Side-chain replacements in a minibinder against molybdopterin oxidoreductase

The target was molybdopterin oxidoreductase, possibly a single domain of it: MKVYRFTCIVCPLGCSIEVKVENGKIVDVTGHTCPRGQEWAIEEVTSPKRIVMSVVPVEGGALPTVSVKTAEPVPKDKIPKLMRFLAGLKLKAPIEIGRVVAEWEGIKIVATRGA

The starting binder was: GETINVAIDVDPEEGTATLYVVRRDENGNVEIFGPANVSDPEEAKEAFEEFLEQLDEDKGIDAEEIREQNPDAYEFMADAIREIQS

A model of the two together, with the target as the first chain:
């Protein structure tokens, strides 16, 4: 059983919502006061990880940017921090597709196009 | 100068995407604009254009400067969404 806790941002009440998941299914949702908060919490639990992709500057390439992605899905709550890391990334050509160009908190960042 | 990058996160199970614009100023301060949600790769370019126009109107961020710094952004976003959804 996994328990997920959220502070709902759908309304100014800021309810603490708890979602319990067992065998890949939601078995309980508590702490909400309206259907919108419930729907929001369910969406957060069912899609908690994302592949993050970005274009980042490259020096010496045919184009001024190259596209990169995380090699694995990352937790949604880490995305703002990861975006800040990627925003400071600057690469140098040549870059081969699939090359690991950086690593952040154990997550490899790979090029998705050549440069 | 400042840099302005385009970024996307994609839900690999639902195939939905969220677009962002990330601005880094000369002092290293980072500002993240978004989210803009896209569920169809064929709509990604239009959604991005609407997003850039909204940023220009609301925040005064020059849409042409974003396009200049990210000339392949449309192709990148469409391809990223298709790869996850296919």
């Amino acid at each position: 059983m996994k328990v997920y806790r959220f502070t709902c941002i759908v309304c100014p009440l800021g309810c603490s919502i708890e979602v319990k998941v067992e065998n890949g299914k939601i078995v309980d949702v508590t702490g909400h006061t309206c259907p919108r908060g419930q729907e929001w919490a369910i969406e957060e639990v069912t899609s908690p990880k994302r592949i993050v992709m970005s274009v980042v500057p490259v020096e010496g390439g045919a184009l001024p940017t190259v596209s990169v992605k995380t090699a694995e899905p990352v937790p949604k709550d880490k995305i703002p921090k990861l975006m800040r890391f990627l925003a400071g990334l600057k690469l140098k050509a040549p870059i081969e597709i699939g090359r690991v160009v950086a690593e952040w908190e154990g997550i490899k960042i790979v090029a998705t196009r050549g440069a | 100068g400042e840099t302005i990058n385009v970024a996307i996160d994609v839900d690999p199970e639902e195939g939905t995407a969220t677009l962002y614009v990330v601005r880094r100023d000369e002092n290293g301060n980072v500002e993240i604009f978004g989210p803009a949600n896209v569920s169809d790769p064929e709509e990604a370019k239009e959604a991005f254009e609407e997003f850039l126009e909204q940023l220009d109107e609301d925040k005064g961020i020059d849409a042409e400067e974003i396009r200049e710094q990210n000339p392949d952004a449309y192709e990148f976003m469409a391809d990223a969404i298709r790869e996850i959804q296919s």

All structures and binding outcomes here were predicted, and none rests on a measured affinity.

The first mutant carried p.Asp9Glu, p.Asp11Glu and p.Val30Ile, and predicted affinity decreased. The binder's first-strand aspartates had both formed salt bridges with target Arg50, while its third-strand Val30 had rested against target Arg84 and Ala87. Each side chain grew by one carbon, but no reliable complex emerged to show which mattered.

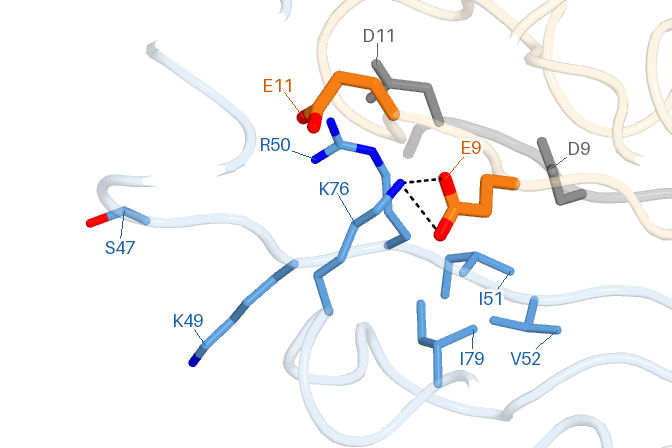
Replacements p.Asp9Glu and p.Asp11Glu near target Arg50, with old side chains gray, new ones orange and target residues blue. Only one of the repeated predictions is pictured each time, with dashes for its possible hydrogen bonds; some don't hold up in repeat predictions, and the text doesn't count them.

With p.Val30Arg and p.Phe76Asp, computed binding went down. Phe76, in the binder's third helix, had covered target Met53, Ser54, Val55 and Ser67. The pose became uncertain, plausibly because aspartate put charge on this largely nonpolar patch, or because the new arginine approached target Arg84.

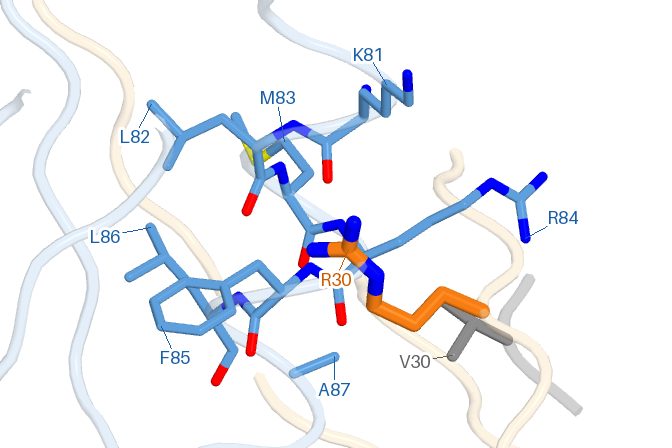
Replacement p.Val30Arg, overlaid on the earlier pose, near target Arg84 and Ala87.

A mutant combining p.Asn5Glu, p.Ile32Val and p.Phe76Leu was expected to be a weaker binder. Binder Asn5 had only grazed the target, whereas Ile32 had lain against target Pro80 and Met83. Shrinking both Ile32 and Phe76 may have cost nonpolar contact, although no dependable structure was obtained.

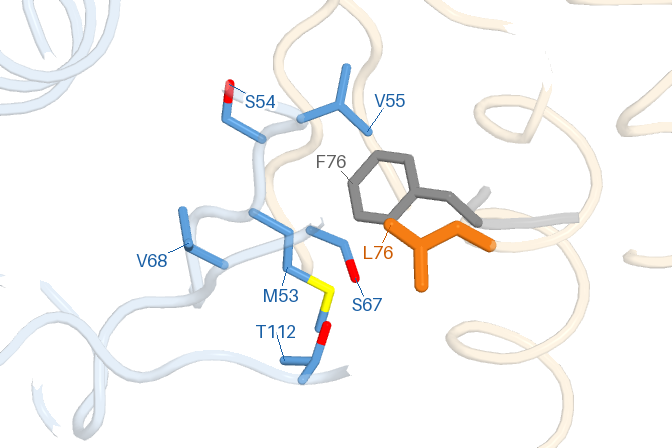
Replacement p.Phe76Leu, overlaid on the earlier pose, near target Met53, Ser54 and Val55.

Predicted affinity increased greatly with p.Glu2Tyr and p.Val6Ile, and this mutant became the incumbent. Binder position 2, in a loop, made no lasting contact with either side chain. In the first strand, Ile6 kept the main-chain hydrogen bond to target Val55, lost one to Ser54 and added packing against Val55, whose backbone also gained a bond from binder Asn5. A closer fit along the paired strands was a plausible cause, though neither replacement was tested alone.

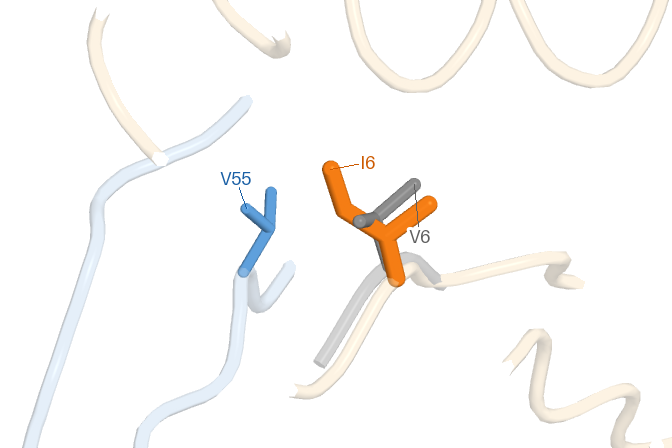
Replacement p.Val6Ile beside target Val55.

Introducing p.Ile8Gln, p.Val30Leu and p.Phe76Tyr sent computed binding sharply down. The incumbent's Ile8 had paired its backbone with target Met53, and its Val30 had hydrogen-bonded to target Arg84. Added polarity at binder positions 8 and 76 may have been unwelcome around Met53, but the model was too uncertain to tell.

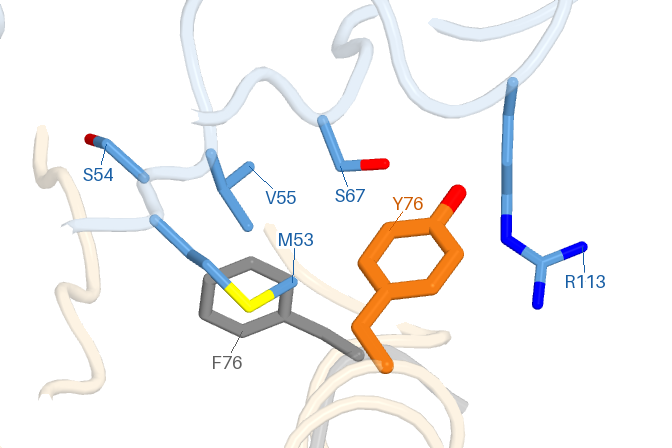
Replacement p.Phe76Tyr, overlaid on the earlier pose, near target Met53, Val55 and Arg113.

The p.Ile6Met and p.Arg24Pro mutant was expected to be a much weaker binder. Binder Arg24, in the second strand, had leaned on target Ala87 and Gly88. No trustworthy pose remained; proline may have disturbed that strand, or flexible methionine may have fitted target Val55 poorly.

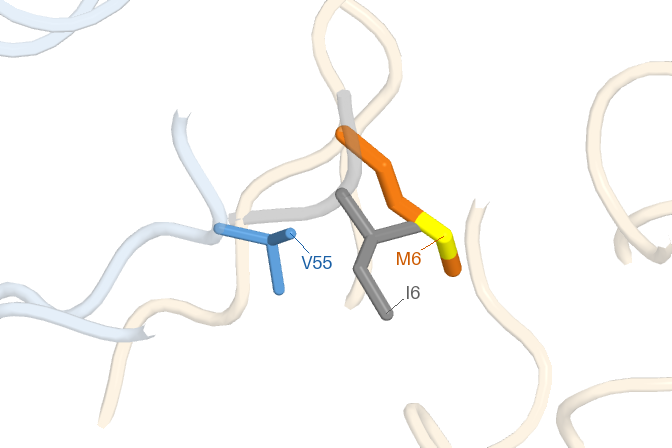
Replacement p.Ile6Met, overlaid on the earlier pose, beside target Val55.

For p.Ile6Leu with p.Asp72Asn, predicted affinity decreased. The binder's Leu6 kept the backbone bond to target Val55 and regained one to Ser54, but its side chain no longer touched Val55, and binder Asn5 lost its bond there. The loop residue Asn72 gained a hydrogen bond to target Thr65, which apparently did not compensate.

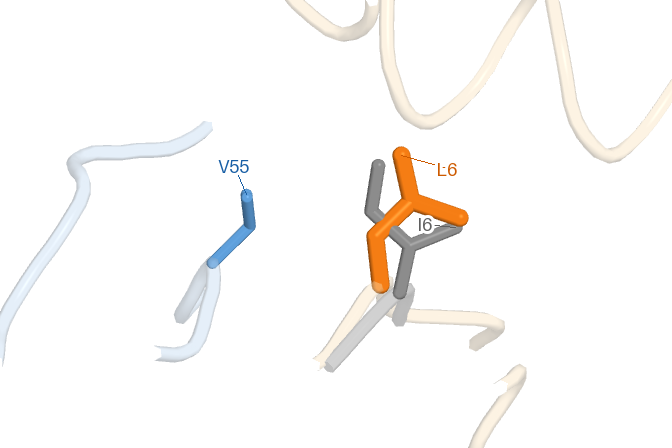
Replacement p.Ile6Leu beside target Val55.

Computed binding went far down with p.Ala7Trp and p.Val10Ile, both in the first strand. Binder Ala7 had nestled against target Ser54 and Met83, and Val10 had paired with the backbone of target Ile51. The complex could not be placed reliably, perhaps because tryptophan overfilled the space alanine had occupied.

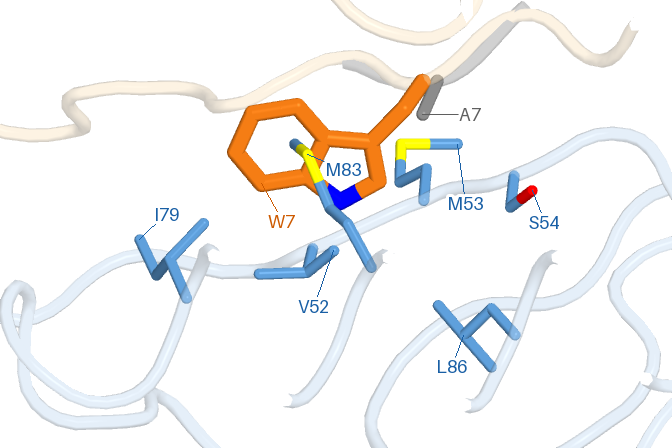
Replacement p.Ala7Trp, overlaid on the earlier pose, near target Ser54 and Met83.

Next came p.Asp11Trp with p.Asn70Val, and predicted affinity decreased steeply. Tryptophan could not reproduce the salt bridge from binder Asp11 to target Arg50, while the binder's loop residue Asn70 had merely brushed target Val55. Without a credible pose, the cause stayed unresolved.

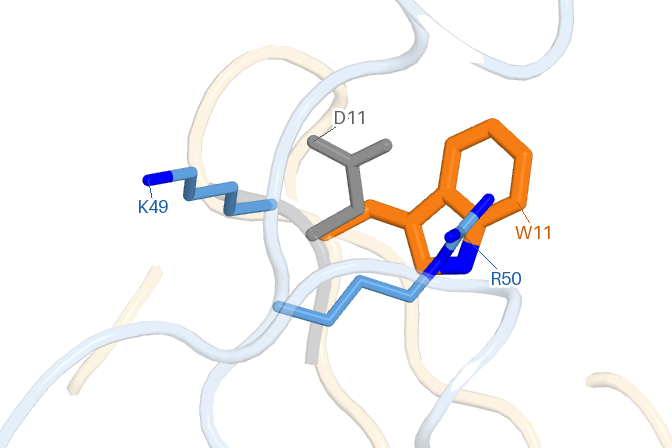
Replacement p.Asp11Trp near target Lys49 and Arg50.

The combination of p.Ala7Val, p.Asp9Glu and p.Val10Leu left computed binding essentially unchanged, so the incumbent stayed. Binder Val7 still touched target Met83 but not Ser54, and Glu9 preserved the salt bridge to target Arg50. Binder Leu10 added packing on target Ile51 and Met53, while Asn5 and Ile6 lost theirs on target Val55. Gains and losses seemed to cancel.

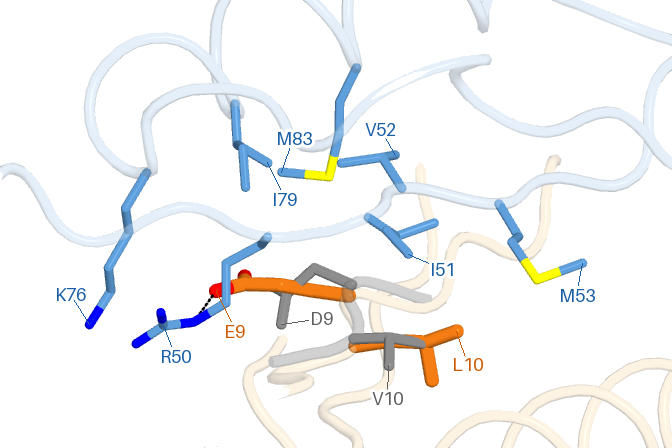
Replacements p.Asp9Glu and p.Val10Leu near target Arg50, Ile51 and Met53.

With p.Ile6Tyr, p.Ile8Asp and p.Glu13Tyr, the design was expected to be a far weaker binder. The mutant put a bulky ring where the binder met target Val55 and a charge where it paired with Met53, and removed the salt bridge from binder Glu13 to target Lys2. Any of these might have explained its ill-defined pose.

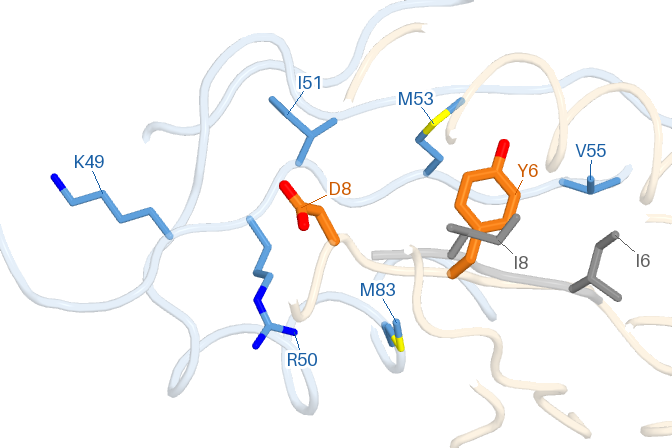
Replacements p.Ile6Tyr and p.Ile8Asp, overlaid on the earlier pose, near target Met53 and Val55.

Two replacements in the third helix, p.Phe76Met and p.Glu83His, brought a large decrease in predicted affinity. They removed the ring lying over target Met53 to Val55 and the carboxylate paired with target Lys69. No convincing arrangement was found, suggesting that at least one helped to seat the helix.

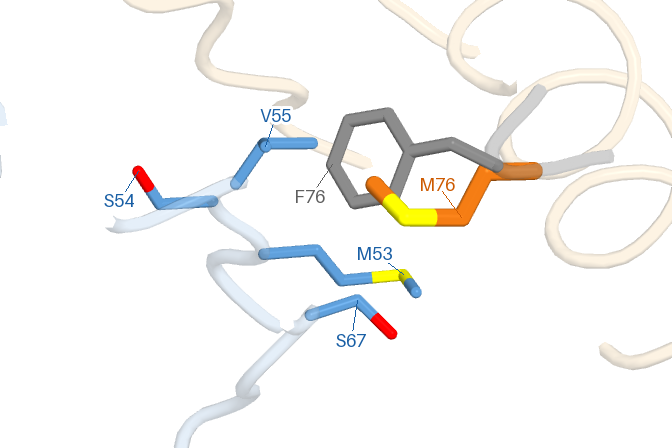
Replacement p.Phe76Met, overlaid on the earlier pose, near target Met53, Val55 and Ser67.

When p.Glu13Trp was joined with p.Glu75Lys, computed binding went down markedly. Binder Trp13 gave up the salt bridge to target Lys2 and only skimmed target Glu44. The helical Lys75 made no stable contact where glutamate had paired with target Arg113, as might follow from like charges. Binder Asn5 and Ile6 also stopped packing against target Val55.

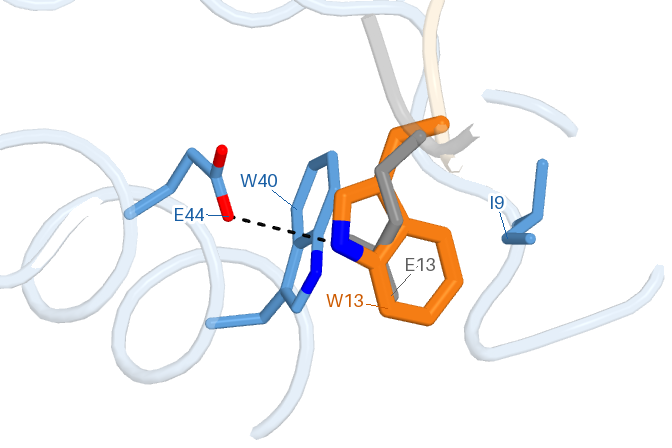
Replacement p.Glu13Trp, with the old binder overlaid on the new pose, near target Trp40 and Glu44.

The mutant bearing p.Ile6Pro, p.Ile8Ala and p.Val22Thr was expected to be a stronger binder and became the incumbent. Binder Pro6 retained packing and a backbone bond with target Val55, presumably through its carbonyl, since proline has no amide hydrogen. Ala8 kept the pairing with target Met53, and the second-strand Thr22 settled against target Ala87, which valine had scarcely reached. Binder Asp9, Ile32 and Asn70 gained contacts with target Val52, Arg84 and Val55, respectively, while Arg24 lost its contacts and Asn5 its hydrogen bond. The benefit could not be assigned to one replacement.

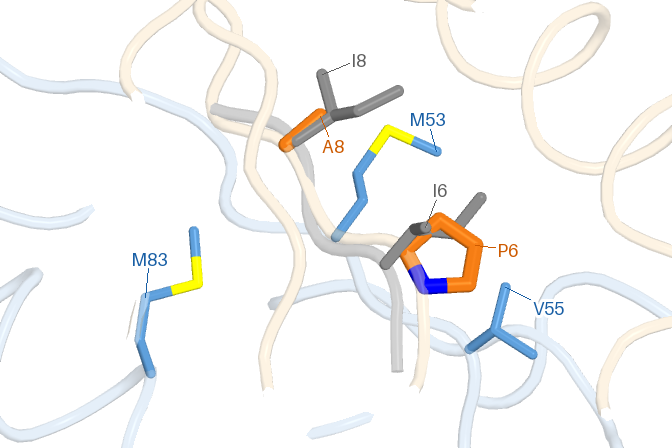
Replacements p.Ile8Ala and p.Ile6Pro near target Met53 and Val55.

Predicted affinity decreased with p.Glu13Asp, p.Phe76Tyr and p.Glu83Asp. Binder position 13 had no persistent contact before or after. Tyr76 kept target Val55 but exchanged Met53 and Ser54 for Ser67 and Arg113. The shorter Asp83 lost both packing and the salt bridge to target Lys69, suggesting that reach mattered as well as charge.

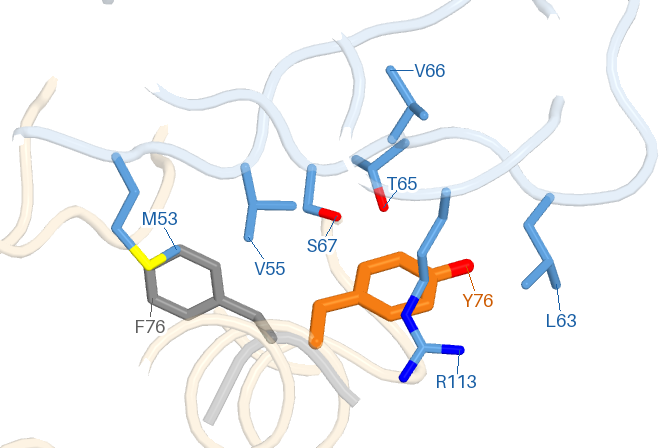
Replacement p.Phe76Tyr near target Met53, Val55, Ser67 and Arg113.

Pairing p.Glu13Asp with p.Ala17Asp also made computed binding go down. Binder Asp13 remained uninvolved, and the second-strand Asp17 came just within reach of target Arg50 without forming a salt bridge. Small gains and losses were scattered elsewhere, and the contacts offered no clear explanation.

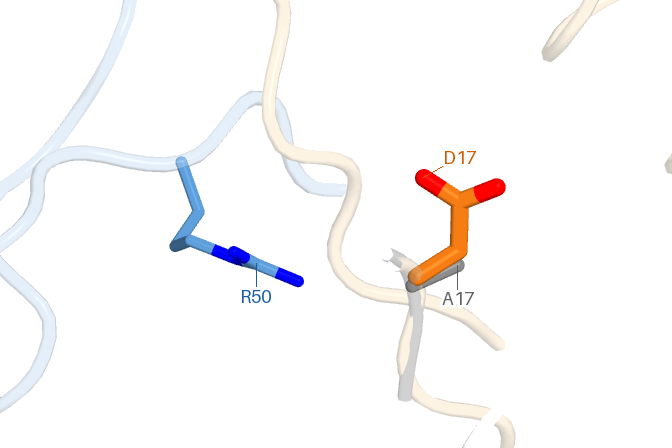
Replacement p.Ala17Asp near target Arg50.

A mutant with p.Asp9Trp and p.Asp11Glu was expected to be a much weaker binder. Binder Trp9 still lay against target Arg50 and Ile79 but could not form a salt bridge. Although Glu11 bridged to target Arg50 and Lys76, the binder shifted and its Val10 lost backbone pairing with target Ile51. The new ion pairs apparently could not offset this disruption.

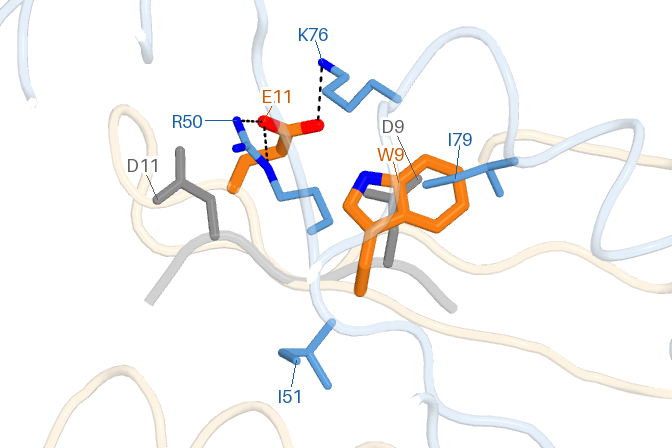
Replacements p.Asp9Trp and p.Asp11Glu, with the old binder overlaid on the new pose, near target Arg50, Ile51 and Lys76.

With p.Pro6Ile and p.Asp11Arg, predicted affinity increased, and both were carried forward. Binder Ile6 kept the backbone bond to target Val55, though not the packing. Asp11 had by then only rested against target Arg50; Arg11 kept that contact and reached target Pro48, despite bringing like charges together. Binder Val10, Glu14 and Arg24 gained contacts with target Met53, Pro48 and Gly88, respectively, while Asp9 lost target Val52. Broader packing may have outweighed the repulsion.

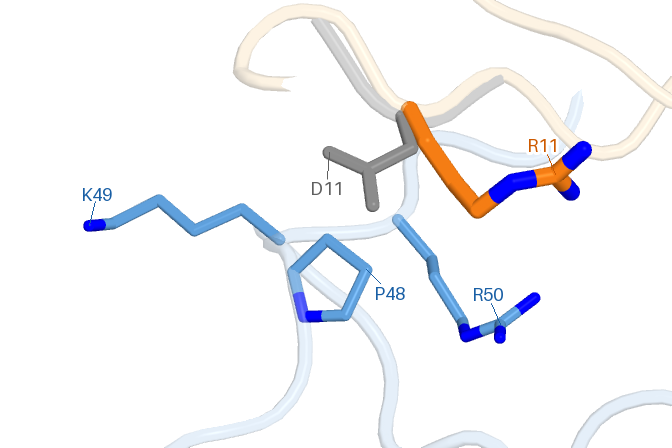
Replacement p.Asp11Arg near target Pro48, Lys49 and Arg50.

This mutant was the best overall, with a confidently modelled interface and much higher predicted affinity than the start. It retained p.Glu2Tyr, p.Val6Ile, p.Ile8Ala, p.Asp11Arg and p.Val22Thr.

Its sequence was: GYTINIAADVRPEEGTATLYVTRRDENGNVEIFGPANVSDPEEAKEAFEEFLEQLDEDKGIDAEEIREQNPDAYEFMADAIREIQS

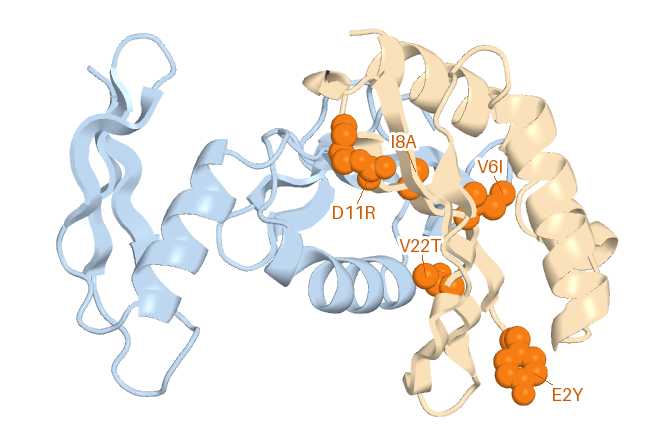
The final complex, with the target pale blue, the binder pale orange and side chains differing from the start as orange spheres.

The predictions favored a binder whose positions 6, 8 and 10 paired their backbones with target Val55, Met53 and Ile51. Along that strand they favored isoleucine or proline at 6, small side chains at 7 and 8, valine or leucine at 10, and an acid at 9 facing target Arg50; position 11 accepted arginine. The binder's Tyr20, Thr22, Val30 and Ile32 covered the target helix around Met83, Arg84 and Ala87. In the binder's third helix, the favored designs kept Phe76 over target Met53 to Val55, a full-length Glu83 for target Lys69, and acids at 75 and 79 near target Arg113.

The predictions disfavored mutants with large aromatics at binder positions 6, 7, 9 or 11, polar side chains at 8, lysine at 75, or any tested substitute for Val30 or Phe76. Because every mutant combined replacements, these preferences remained inferences about individual positions.